Substitutions in a minibinder against a PPOX class F420-dependent oxidoreductase

The target was a PPOX class F420-dependent oxidoreductase from Nitrososphaerota.

Target sequence: MNLNLFNKILDSKTINLTTYRKSGDAVHTPVWVVTDGTLGYVSTSKSAGKVKRIKNNHNAIIAPCTNSGKITGGKIEIKAEVMELSHTDYKIIDKKFKTKYNLLYIIMKFFRQTGSYGKSEIIMLKEK

Starting binder: MSEFEFGEEAEREFERRLAEIAERISSSGFGGRARRVFQVIKKLAYLFPLELRFYMVRFFERVL

Predicted structure:
Amino acid sequence: MNLNLFNKILDSKTINLTTYRKSGDAVHTPVWVVTDGTLGYVSTSKSAGKVKRIKNNHNAIIAPCTNSGKITGGKIEIKAEVMELSHTDYKIIDKKFKTKYNLLYIIMKFFRQTGSYGKSEIIMLKEK
Amino acid sequence: MSEFEFGEEAEREFERRLAEIAERISSSGFGGRARRVFQVIKKLAYLFPLELRFYMVRFFERVL
């Protein structure tokens, strides 16, 4: 069974999420991602610049990348949305991150919670 | 095609802030345990995407 490029990229350990300023300038951010088989989900800080950019412009690009953001495979244009989540949806997505990243996710949550503004957002990634 | 420079500046900034934290730990009254814990966390940071590494940096900058 062949997976399309979208699903293949979402299986990557790290992806480069490209979002756009109002000026049109691209901003490239290496992020972690999980999938339910249909959509991708990125967890980020509510105050992150990518959240503001996505609210203004839903067009985005994803590609597999290194932890430093260097692209390692083919890109695809996608739509990104800041997600309004129920408590139950949040728990399901959180569990997916824990399953994919294990101990590293627990470590990241500790530092995010103590070193950020305290709130998280989920960005949903959709095939165009 | 040449290497895209995005991320290299962010990596240099990460390294600079990390070095500043190391200096603050060295100049404090904290023992070798604090220095050792920091060295372990420094090595672990490279397992994370660059943006997430900055949460670790901010944590140490805040508590020191």
């Amino acid at each position: 069974m062949n997976l399309n490029l979208f699903n293949k990229i979402l299986d990557s350990k790290t992806i480069n999420l490209t979002t756009y300023r109002k000026s049109g300038d691209a901003v490239h951010t290496p992020v972690w991602v999980v999938t339910d088989g249909t959509l991708g989900y990125v967890s980020t800080s509510k105050s992150a610049g990518k959240v503001k950019r996505i609210k203004n412009n839903h067009n985005a690009i994803i590609a597999p990348c290194t932890n430093s953001g260097k692209i390692t495979g083919g890109k695809i244009e996608i739509k990104a949305e800041v997600m309004e989540l129920s408590h139950t949806d949040y728990k399901i997505i959180d569990k997916k991150f824990k399953t994919k990243y294990n101990l590293l996710y627990i470590i990241m949550k500790f530092f995010r919670q103590t070193g950020s503004y305290g709130k998280s957002e989920i960005i949903m990634l959709k095939e165009k | 095609m040449s290497e895209f420079e995005f991320g290299e500046e962010a990596e240099r900034e990460f390294e600079r802030r990390l070095a500043e934290i190391a200096e603050r730990i060295s100049s404090s009254g904290f023992g070798g345990r604090a220095r050792r814990v920091f060295q372990v966390i420094k090595k672990l940071a490279y397992l994370f995407p660059l943006e997430l590494r900055f949460y670790m940096v901010r944590f140490f900058e805040r508590v020191l």

Every structure and binding effect described here was predicted by a model, and none was measured experimentally.

1. Our model estimated that changing binder Glu3 to Met, Phe6 to Gln and Phe48 to Met boosted binding. In helix 1, Glu3 had lacked a steady partner, whereas Met3 lay against target His28 and Ile71. Gln6 traded packing against target His28 for hydrogen bonds to the backbone of Ala26 and His28. In the binder's loop, Met48 kept phenylalanine's contacts with target Trp32, Leu104, Ile107 and Met108. All three entered the working design, their separate contributions unknown.

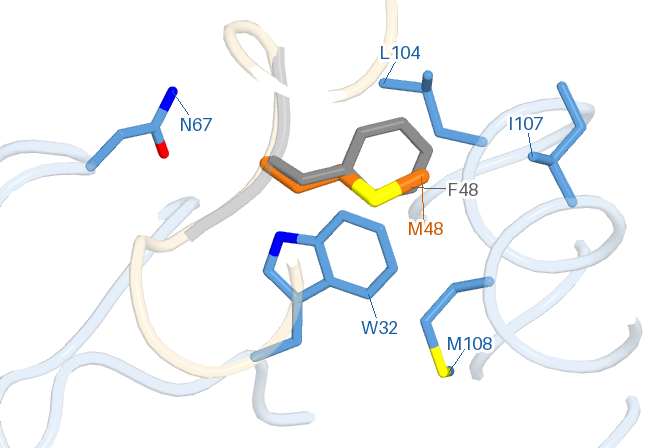
Phe48 to Met, with the old side chain gray, the new one orange and target residues, including Trp32 and Met108, blue. Throughout, dashed lines are the polar contacts of just the one model drawn; the text counts only contacts that most of the models share.

2. Within the binder, Gln6 to Glu with Tyr55 to Leu decreased predicted affinity. Glu6 lost both hydrogen bonds. In helix 3, Leu55 still met target Met108 and Arg112 but gave up Phe111 and the hydrogen bond to the Ser45 backbone. Either substitution could have been responsible, and neither was kept.

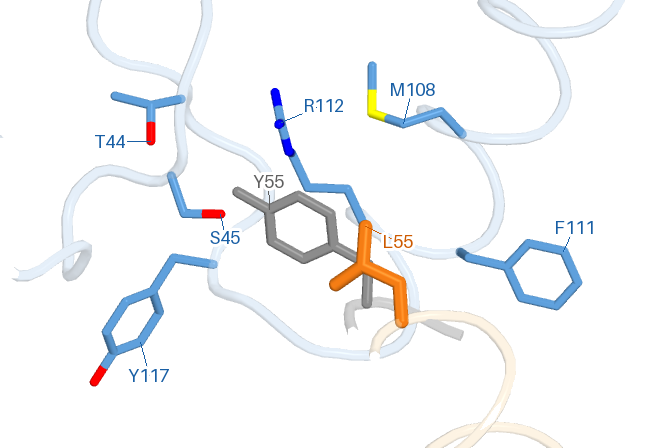
Tyr55 to Leu beside target Ser45, Met108, Phe111 and Arg112.

3. When Leu44 to Phe was introduced in binder helix 2, the modelled complex was about as tight as before. The ring added target Leu103 and Ile107 to the existing Leu104 contact without evident benefit, so leucine stayed.

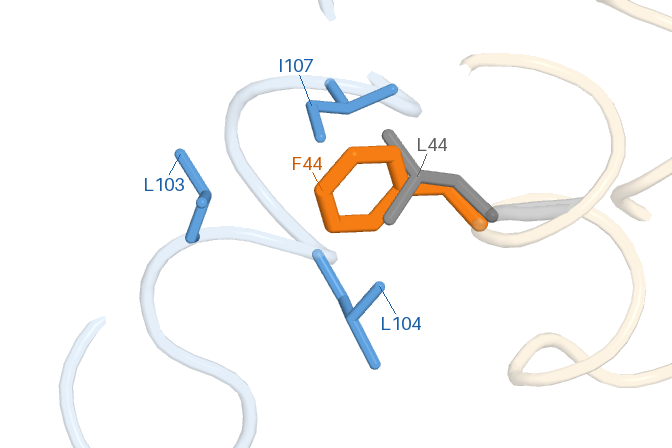
Leu44 to Phe beside target Leu103, Leu104 and Ile107.

4. Under Phe54 to Ala and Tyr55 to Ser, both in binder helix 3, computed affinity went down. The variant could not be placed reliably on the target and was dropped. Phe54 had made no lasting contact, so losing tyrosine's ring and reach seemed the likelier cause.

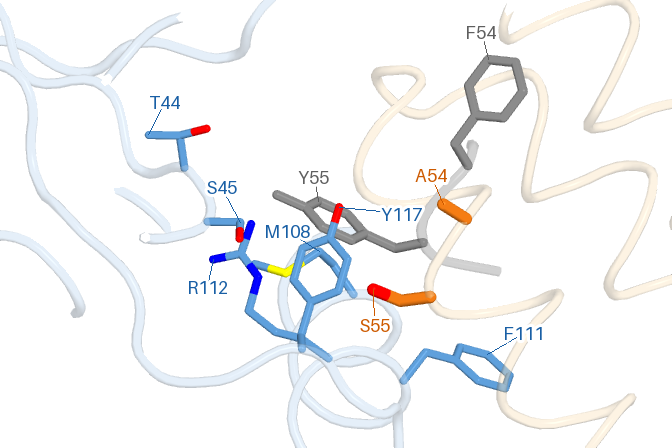
Tyr55 to Ser and Phe54 to Ala, with target Ser45, Met108 and Phe111.

5. Our model estimated that Phe54 to Pro with Met56 to Ala diminished binding, and the pair was discarded. No dependable binding geometry emerged. Proline may have disturbed binder helix 3, while alanine removed most of a side chain that had rested on target Phe111.

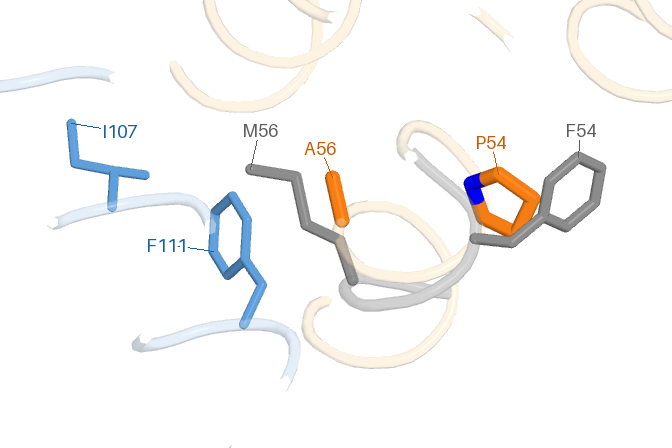
Met56 to Ala and Phe54 to Pro, with target Ile107 and Phe111.

6. Within the binder's loop, Met48 to Leu decreased predicted affinity. Leucine retained target Trp32 but lost Leu104, Ile107 and Met108, and binder Tyr55 lost its hydrogen bond to target Ser45. Leucine probably lacked the reach with which both methionine and phenylalanine spanned this hydrophobic patch. Met48 stayed.

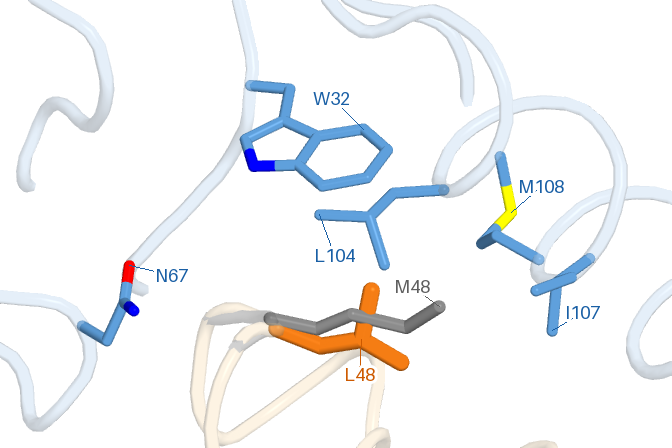
Met48 to Leu among target Trp32, Leu104, Ile107 and Met108.

7. When Gly7 to Gln and Phe54 to Lys were introduced, the modelled complex was tighter. In helix 1, Gly7 had only grazed target Ser68, whereas Gln7 settled against Gly69. Binder Glu51 also gained packing with target Val31 and Lys50. Lys54 replaced an unengaged ring with a positive charge near target Lys50, which offered no obvious explanation for the gain. Both joined the working design.

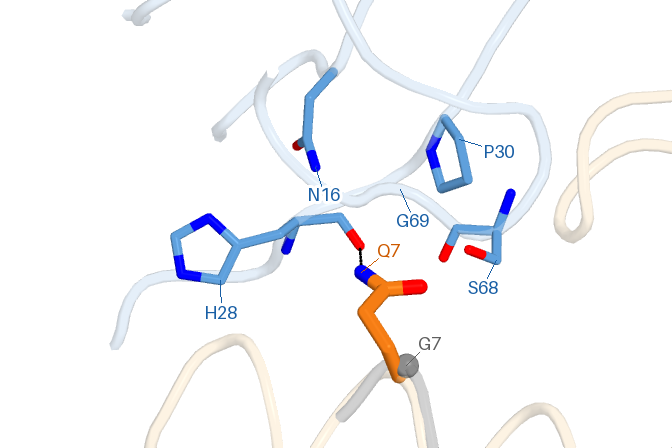
Gly7 to Gln near target His28, Ser68 and Gly69.

8. Under Gln6 to Met, Glu11 to Met and Leu47 to Phe, expected affinity went down sharply. Met6 lost glutamine's hydrogen bonds, and Met11 lost a marginal contact with target Ser68. In helix 2, Phe47 preserved the backbone hydrogen bond to target Asn67 and the packing against Leu104. The contacts pointed toward position 6 without proving it, and none of the three was kept.

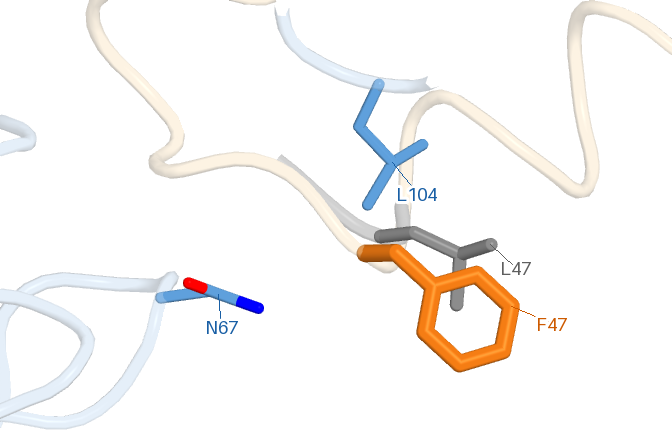
Leu47 to Phe beside target Asn67 and Leu104.

9. Our model estimated that Ile41 to Pro, Tyr46 to Phe and Phe60 to Met greatly diminished binding. The variant had no trustworthy placement and was set aside. Binder Ile41 had leaned on target Phe111, while the other two had merely brushed target Asn67 and Phe111, respectively. Proline disrupting helix 2 was a plausible cause.

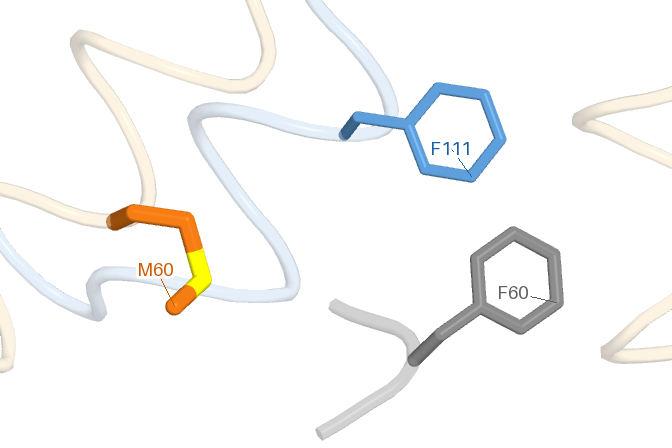
Phe60 to Met near target Phe111, with the variant laid onto the earlier design's pose.

10. Within binder helix 3, Arg62 to Lys did not appreciably alter predicted affinity. Arginine's packing and hydrogen bond with target Tyr117 gave way to a hydrogen bond with the Thr114 backbone, apparently an even trade. Arg62 remained.

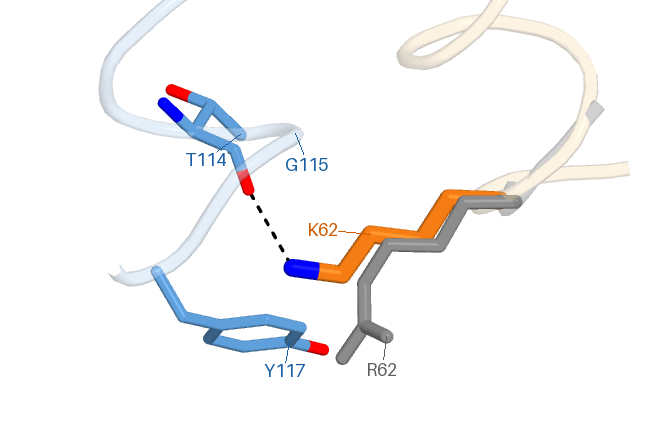
Arg62 to Lys beside target Thr114, Gly115 and Tyr117.

11. When Arg58 to Gly was introduced in binder helix 3, the computed complex was tighter. Arginine had held no steady contact, and glycine only skimmed target Tyr117, but binder Tyr55 now packed against that residue. Removing the long side chain may have let the rings meet. Gly58 was carried forward.

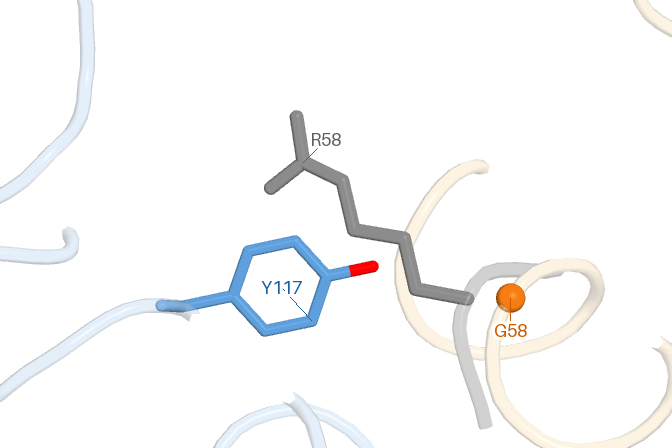
Arg58 to Gly near target Tyr117.

12. Under Gln7 to Arg, Tyr46 to Met and Pro49 to Lys, predicted affinity fell steeply, leaving the bound arrangement uncertain. The binder's loop residue Pro49 had nestled among target Thr14, Pro30, Val31 and Trp32, a largely nonpolar site probably ill suited to lysine. Replacing Gln7, by then hydrogen bonded to the target His28 backbone, or the scarcely engaged Tyr46 could also have mattered. All three were dropped.

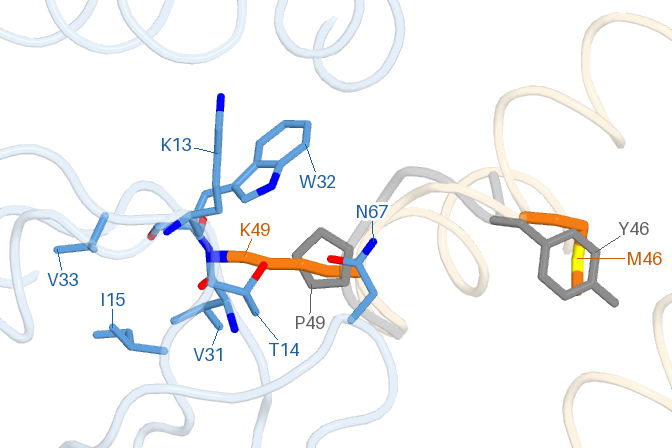
Pro49 to Lys and Tyr46 to Met, overlaid on the earlier design's pose, near target Thr14, Trp32 and Asn67.

13. Our model estimated that binder Met48 to Lys alone severely diminished binding, and it was discarded. No reliable complex emerged, but the likely cost was burying a charge among target Trp32, Leu104, Ile107 and Met108.

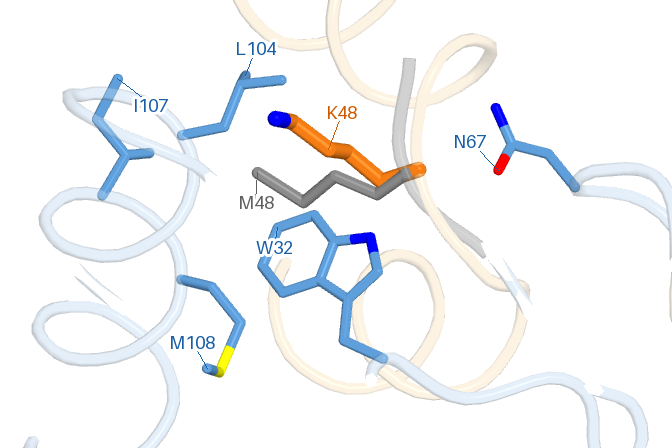
Met48 to Lys, overlaid on the earlier design's pose, among target Trp32, Leu104 and Met108.

14. Within binder helix 1, Gln7 to Met increased predicted affinity. Methionine surrendered the hydrogen bond to target His28 but packed against His28 and Pro30 as well as Gly69. Elsewhere, gains such as binder Met3 reaching target Asn16 accompanied losses such as binder Tyr55 leaving target Phe111. Broader nonpolar packing seemed to suit position 7, and Met7 entered the working design.

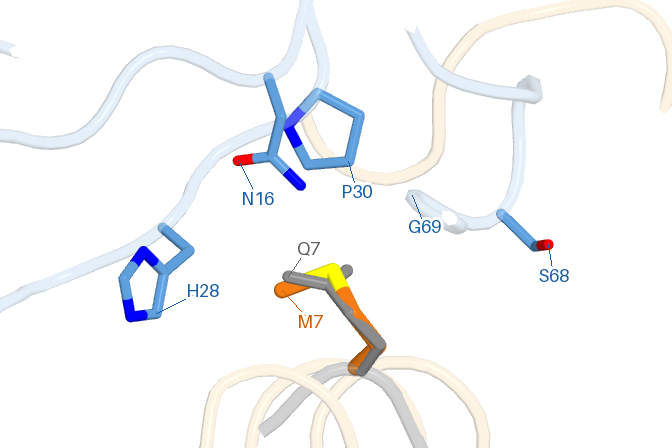
Gln7 to Met beside target His28, Pro30 and Gly69.

15. When Arg62 to Lys was introduced into this newer working design, the modelled complex was essentially no different in strength. Both side chains donated a hydrogen bond to the target Thr114 backbone, and arginine again stayed.

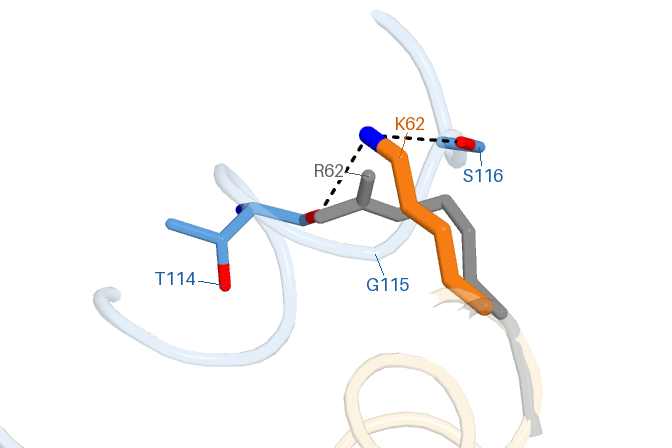
Arg62 to Lys beside target Thr114, Gly115 and Ser116.

16. Under Met7 to Gln, Glu9 to Ala and Glu51 to Asp, expected affinity went down. Gln7 hydrogen bonded to the target Gly69 backbone but lost packing with His28 and Pro30. Binder position 9 had no steady partner either way. In helix 3, the shorter Asp51 kept the salt bridge to target Lys50 but no longer packed against it. Either packing loss could have contributed, and the working design stood.

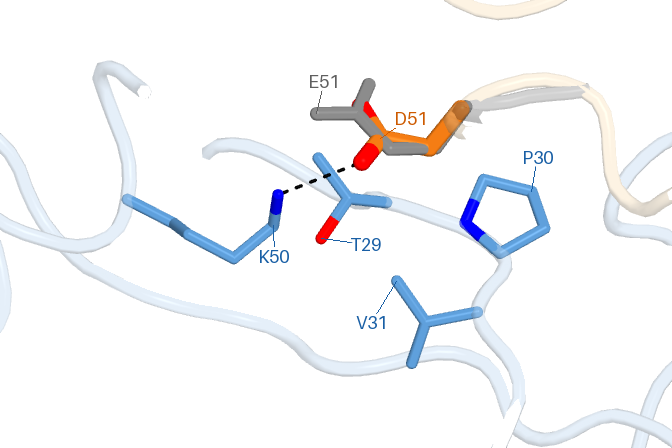
Glu51 to Asp beside target Thr29, Pro30, Val31 and Lys50.

17. Our model estimated that Met7 to Gln with Ile41 to Val diminished binding. Valine preserved the contact with target Phe111, while glutamine again let go of target His28 and Pro30. Binder Leu50 also lost its packing, and Glu51 its backbone hydrogen bond, with target Pro30. This fitted the earlier preference for Met7, although valine's share was unknown. Neither was kept.

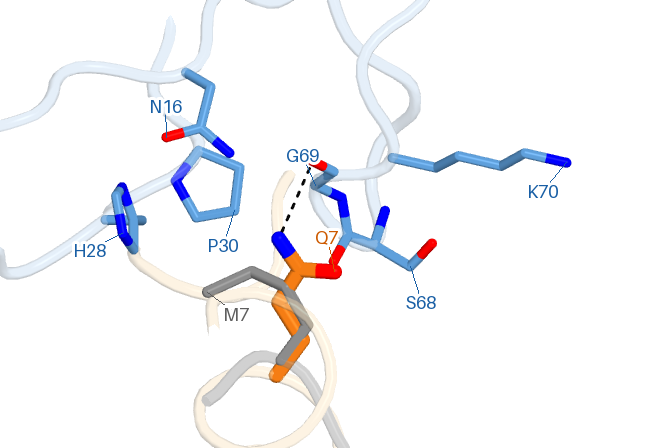
Met7 to Gln beside target His28, Pro30 and Gly69.

The best design overall was variant 14, predicted to bind far better than the start, with a confidently modelled interface. It carried Glu3 to Met, Phe6 to Gln, Gly7 to Met, Phe48 to Met, Phe54 to Lys and Arg58 to Gly.

Final binder: MSMFEQMEEAEREFERRLAEIAERISSSGFGGRARRVFQVIKKLAYLMPLELRKYMVGFFERVL

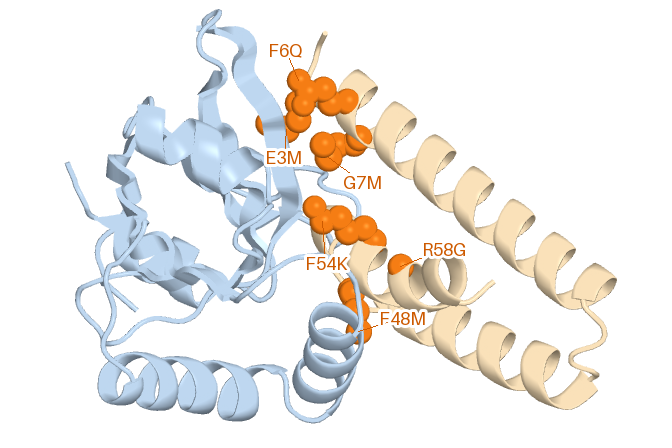
The whole final complex, with the target pale blue, the binder pale orange and side chains that differ from the start as orange spheres.

The predictions favored a binder with a long hydrophobic side chain at position 48, reaching target Trp32, Leu104 and Met108. In helix 1, they favored methionine at 7 against target His28 and Pro30, along with Met3 and a hydrogen-bonding Gln6, although those two were never tested alone. Binder Pro49 against target Trp32, Glu51 paired with target Lys50, and Tyr55 bridging target Ser45 and Tyr117 also carried the modelled interface, with glycine at 58 apparently making room. Binder Ile41, Met56 and Phe59 covered target Phe111, and the backbone at 47 and 50 held target Asn67.

Extra bulk at binder position 44 brought no predicted gain, and arginine or lysine served about equally at 62. The predictions argued against leucine and especially lysine at 48 and, on the weaker evidence of combined substitutions, against putting proline within the helices or replacing Gln6, Pro49 or Tyr55.